Binder mutations against a putative pterin-4-alpha-carbinolamine dehydratase

Target sequence: MATQTPEPQSPETLTKKKCEPCEGGVDPYTREQSEAQLKNLPGWKLTDDGQRIRKQWTVKDFMAGMDFFNKCAEVAEADGHHPDLHIEGYRNASVELWTHAIGGLSENDFILAAKIDQLPIETKE

Starting binder: MRSSPRFIIEGDDDEITIRAPADVDLRRIARLLLRFIRRGYTVTVSFLDDDARPGSFPYIYLRRRR

All structures and binding changes described here are computed predictions, not measurements.

1. Q: Binder Leu33, in the first helix, rests against target Phe62. What does Leu33Val do? A: It is predicted to be harmful compared with the starting design. No reliable bound arrangement emerges. Valine is shorter and less suited to helices, so it may support this hydrophobic contact poorly.

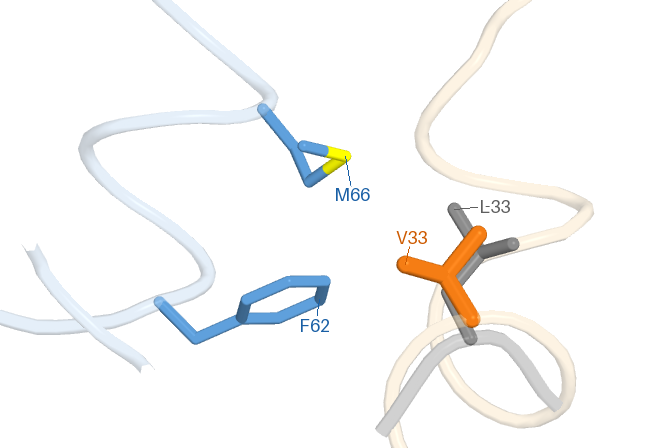
Leu33Val near target Phe62 and Met66, with the old side chain gray, the new one orange and target residues blue. Here and below, any dashes link polar atoms that lie close in one sampled model; the text follows the consensus of the predictions, so the two can differ.

2. Q: Thr42, on the binder's third strand, lies against target Glu88. How does Thr42Asp fare? A: Predicted binding is essentially unchanged. Aspartate keeps the contact while placing two negative charges close together, a pairing this site appears to tolerate.

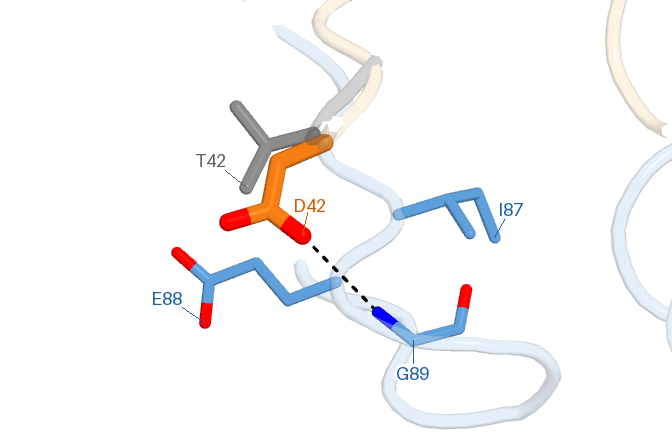
Thr42Asp with target Ile87, Glu88 and Gly89.

3. Q: Val45, on the same strand, touches target Leu85 and pairs with it through a backbone hydrogen bond. What follows from Val45Ile? A: The mutation is predicted to be neutral. Both interactions persist, probably because isoleucine is also a branched hydrophobic residue that suits strands.

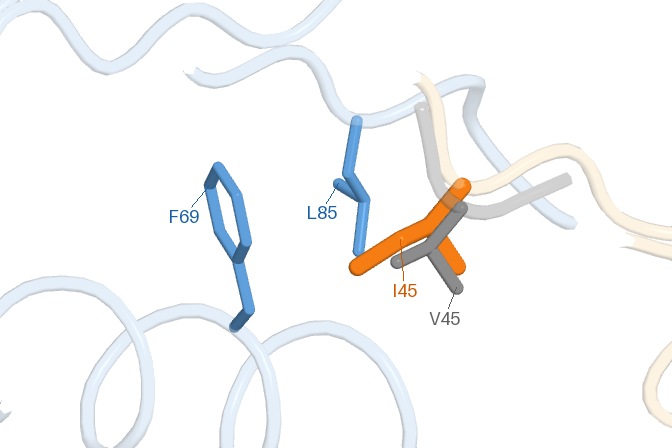
Val45Ile with target Phe69 and Leu85.

4. Q: In the binder helix, Arg27 touches target Met63 and forms a salt bridge with Asp67. Leu34 and Ile37 both meet target Phe62 and Tyr90, and Ile37 also reaches Gly89. What about Arg27Asn/Leu34Val/Ile37His? A: This variant underperforms in silico, and its placement is uncertain. Losing a charge pair while reshaping hydrophobic contacts may be responsible, but no single mutation can be blamed.

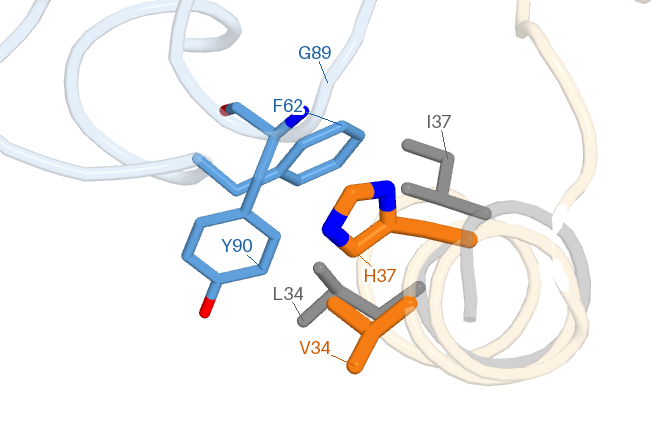
Ile37His and Leu34Val with target Phe62, Gly89 and Tyr90.

5. Q: Binder loop residue Asp25 hydrogen-bonds to target Asn70. On the strand, Ser46 hydrogen-bonds to target Asp84, and Leu48 grazes target His82. What is the effect of Asp25Leu/Ser46His/Leu48Ser? A: Predicted binding is reduced, with no dependable docking. Two hydrogen-bonding side chains are replaced at once, and either loss could matter.

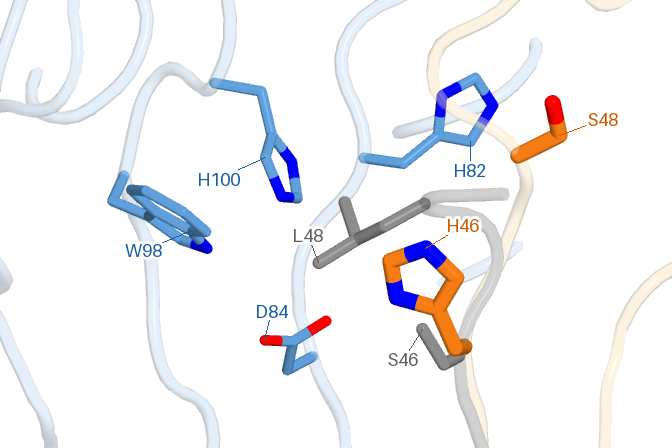
Ser46His and Leu48Ser with target His82, Asp84, Trp98 and His100.

6. Q: What does Leu48Ser do alone, at the binder position that brushes target His82? A: It is predicted to be harmless. Serine keeps the same faint contact. This suggests that the previous variant's decline involves Asp25Leu, Ser46His or the combination.

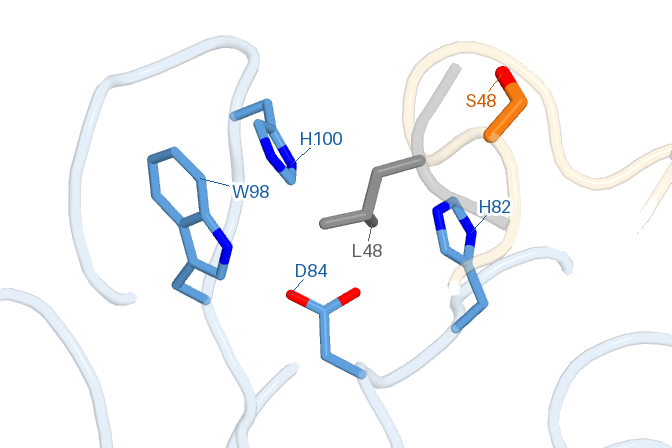
Leu48Ser with target His82, Asp84, Trp98 and His100.

7. Q: The binder's helical Leu34 sits against target Phe62 and Tyr90. How does Leu34Ser compare? A: Predicted binding stays about level. Ser34 still touches Phe62, and a hydrogen bond involving backbone replaces the packing against Tyr90, perhaps offsetting the lost hydrophobic surface.

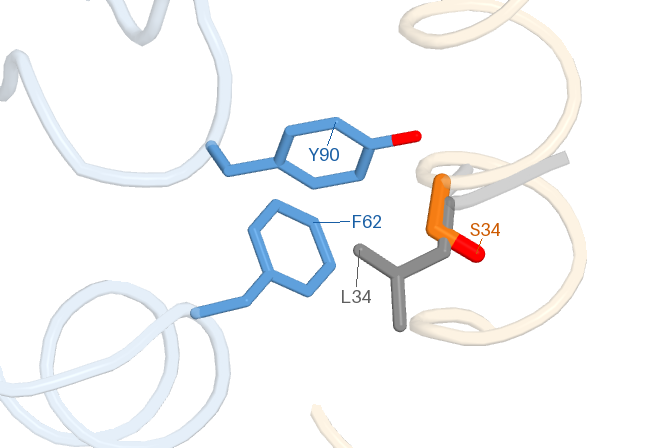
Leu34Ser with target Phe62 and Tyr90.

8. Q: Binder Val43 contacts target Ile87, and their backbones share a hydrogen bond. What happens with Val43Ser? A: It is computed to be strongly unfavorable, and the complex cannot be modelled with confidence. Serine has the same backbone groups, so the likely cause is losing valine's hydrophobic bulk and preference for strands.

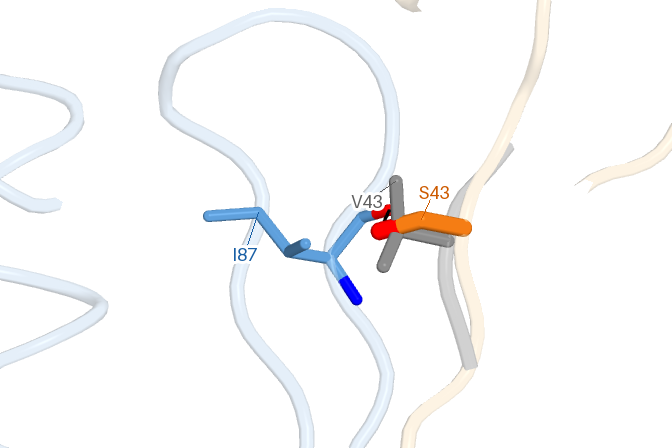
Val43Ser with target Ile87.

9. Q: The binder's helical Leu26 meets target Met66 and Phe69 and has a backbone hydrogen bond with Asn70. Val45 pairs with target Leu85, and loop residue Arg65 forms a salt bridge with target Glu88. What does Leu26Phe/Val45Leu/Arg65Glu do? A: Together these are predicted to be neutral. Phe26 keeps the old contacts and adds packing on Asn70, Leu45 additionally reaches Phe69, and Glu65 makes no lasting contact. The salt bridge may be dispensable, or the added packing may compensate.

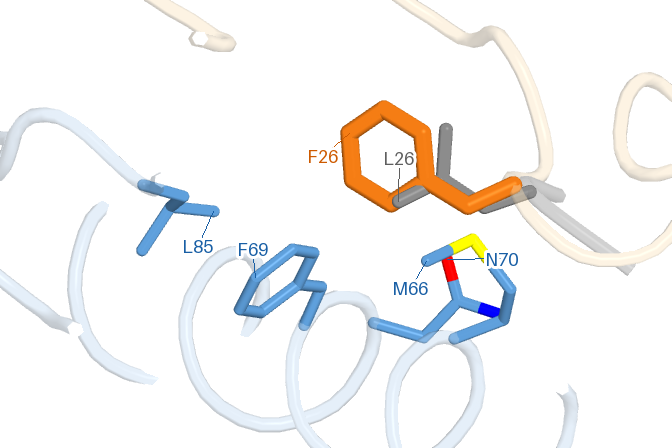
Leu26Phe with target Met66, Phe69, Asn70 and Leu85.

10. Q: Binder Asp25, just before the helix, hydrogen-bonds to target Asn70. How does Asp25Arg fare? A: Predicted binding is sharply reduced, and no trustworthy complex results. Aspartate may both secure that bond and stabilize the start of the helix, roles poorly suited to arginine or to the leucine tried earlier.

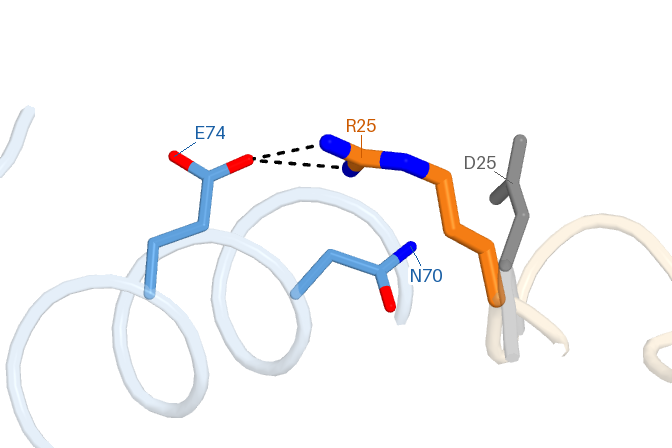
Asp25Arg with target Asn70 and Glu74.

11. Q: Binder Leu48 only skims target His82. What comes of Leu48Lys? A: The mutation is predicted to be harmless. Lysine lightly touches target His82, Asp84 and Trp98 without forming a salt bridge. As with serine, the position seems too peripheral to matter much.

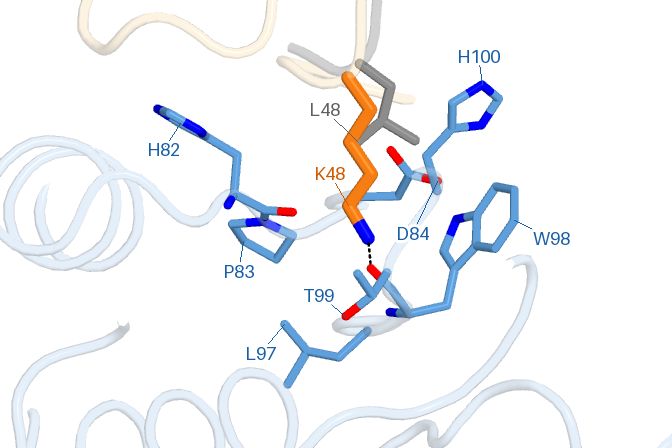
Leu48Lys with target His82, Pro83, Asp84, Leu97, Trp98, Thr99 and His100.

12. Q: Binder Arg27 engages target Met63 and Asp67, Ser46 hydrogen-bonds to target Asp84, and loop residue Pro54 grazes target Glu77. What about Arg27Gly/Ser46Ala/Pro54Asp? A: The set is predicted to be highly deleterious, leaving the binding mode unresolved. It removes two polar interactions, puts flexible glycine in a helix and brings an acid near Glu77. Any of these could contribute.

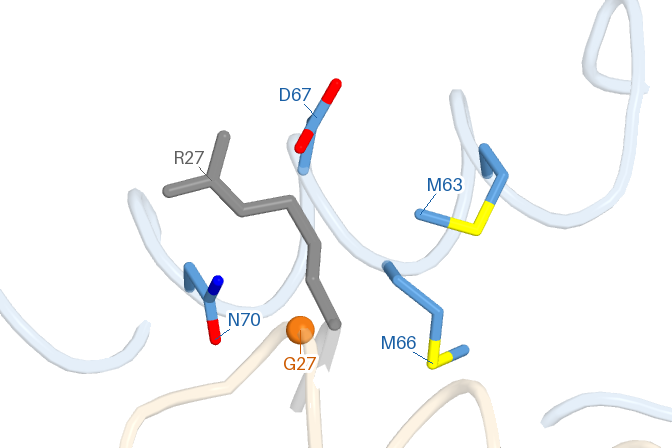
Arg27Gly, with the variant overlaid on the earlier design's pose, beside target Met63, Met66, Asp67 and Asn70.

13. Q: Binder Ile37 touches target Phe62, Gly89 and Tyr90, Thr42 touches target Glu88, and loop residue Ala52 has no persistent partner. What is the effect of Ile37Ala/Thr42Asp/Ala52Gly? A: This variant outperforms the starting design in silico and becomes the best design so far. Ala37 retains Phe62 and Tyr90, Asp42 remains beside Glu88 but gains a hydrogen bond to the Gly89 backbone, and Gly52 stays uninvolved. Binder Ala30 and Leu33 gain target Met66, and Leu26 gains packing on Asn70. Three binder-to-target packing contacts disappear: Arg27 with Met63, Ala30 with Phe62 and Val43 with Ile87. The smaller Ala37 may let the helix resettle, but credit cannot be assigned; Thr42Asp alone makes little difference.

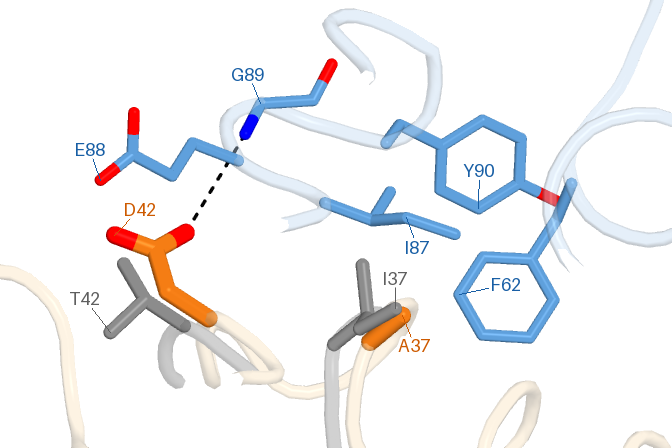
Ile37Ala and Thr42Asp with target Phe62, Ile87, Glu88, Gly89 and Tyr90.

14. Q: Phe57, on the binder's fourth strand, makes no consistent contact with the target. What does adding Phe57Lys to the best design so far do? A: Predicted binding is improved, and the mutation is carried forward. Lysine makes no consistent contact either, so the contacts do not explain the gain.

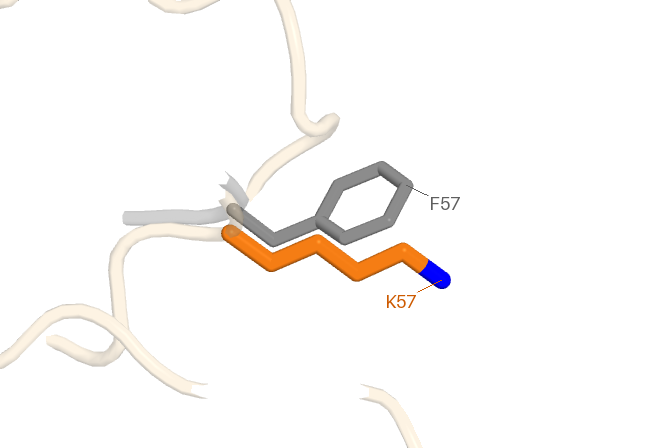
Phe57Lys, with no target residue near enough to be drawn.

15. Q: Binder Leu26 now meets target Phe69 and Asn70, Leu33 meets target Phe62 and Met66, and strand residue Phe47 meets target Ala73, His82 and Leu85. How does Leu26Val/Leu33Phe/Phe47Val compare? A: It greatly underperforms the best design so far in silico, with no convincing docked structure. Shrinking two hydrophobic side chains while enlarging a third plausibly spoils the fit, though their separate effects are unknown.

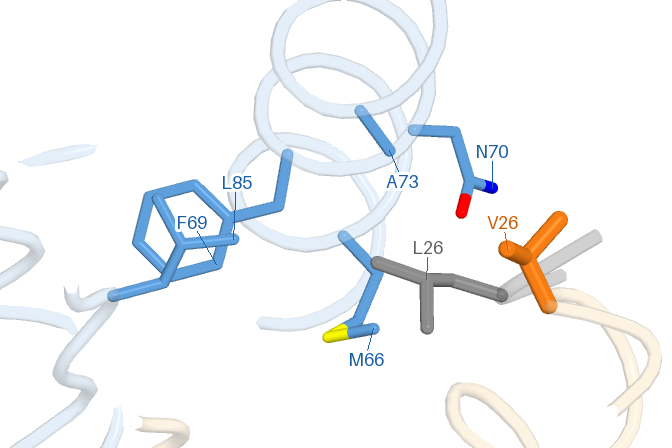
Leu26Val with target Met66, Phe69, Asn70, Ala73 and Leu85.

16. Q: Binder loop residue Ser56 hydrogen-bonds to target Glu77. What follows from Ser56Asp? A: It is predicted to be very harmful. Asp56 holds no stable contact, and binder Gly55 loses its backbone hydrogen bond with target His82. Replacing a hydroxyl donor with a negative charge probably drives the loop away from Glu77.

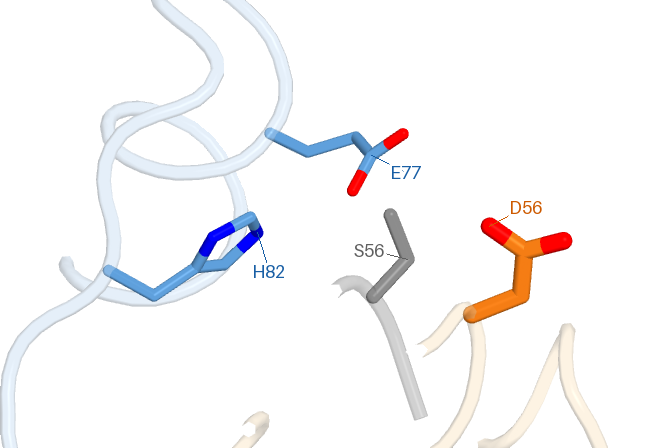
Ser56Asp with target Glu77 and His82.

17. Q: Binder Phe47 nestles against target Ala73, His82 and Leu85. What does Phe47Trp do? A: It is predicted to be beneficial and joins the best design so far. Tryptophan keeps all three contacts and adds target Pro83, suggesting that its larger ring fills the site better. The bond between binder Gly55 and target His82 disappears here too, so that loss alone is unlikely to explain the Ser56Asp result.

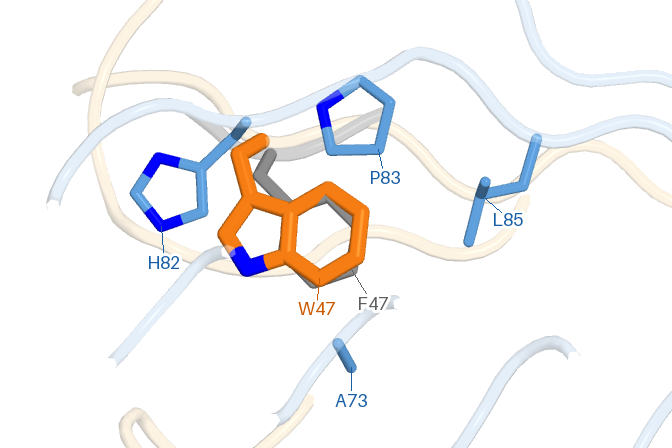
Phe47Trp with target Ala73, His82, Pro83 and Leu85.

18. Q: In this updated binder, Leu33 lies against target Phe62 and Met66. How does Leu33Val fare here? A: It is computed to be strongly unfavorable. The binder docks differently, with Val33 touching target Phe62 and Tyr90 but no longer Met66. Leucine's longer reach seems to help hold the helix in place.

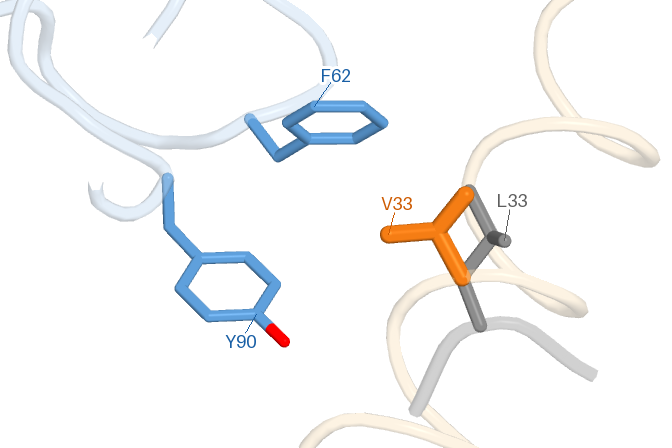
Leu33Val with target Phe62 and Tyr90, the previous binder overlaid on the variant's pose.

The best design overall is the variant from question 17, carrying Ile37Ala/Thr42Asp/Phe47Trp/Ala52Gly/Phe57Lys. Its predicted binding is much better than the starting design's, and its interface is modelled with confidence.

Final binder: MRSSPRFIIEGDDDEITIRAPADVDLRRIARLLLRFARRGYDVTVSWLDDDGRPGSKPYIYLRRRR

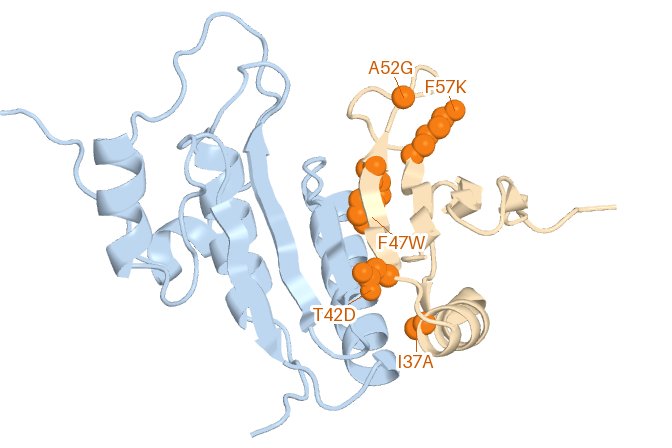
The whole final complex, with the target pale blue, the binder pale orange and side chains that differ from the start as orange spheres.

Against this target, the predictions favor a hydrophobic helix face beside a paired strand. Binder Leu26, Ala30, Leu33, Leu34 and Ala37 cover target Phe62, Met63, Met66, Phe69 and Tyr90. Leucine is preferred at 33, while alanine suffices at 37 and the starting design tolerates serine at 34.

On the binder strand, the predictions favor hydrophobic residues at 43 and 45, whose backbones pair with target Ile87 and Leu85. Thr44 and Ser46 supply hydrogen bonds to target His86 and Asp84. A large aromatic at 47, preferably tryptophan, suits the site formed by target Ala73, His82, Pro83 and Leu85. Binder position 42 accepts aspartate, 48 is permissive, and lysine is favored over phenylalanine at 57 for unclear reasons.

The predictions argue against binder arginine at 25, valine at 33, serine at 43 and aspartate at 56. Keeping Arg27 and Ser46 is also prudent, although they are replaced only in combinations, each of which reduces predicted binding.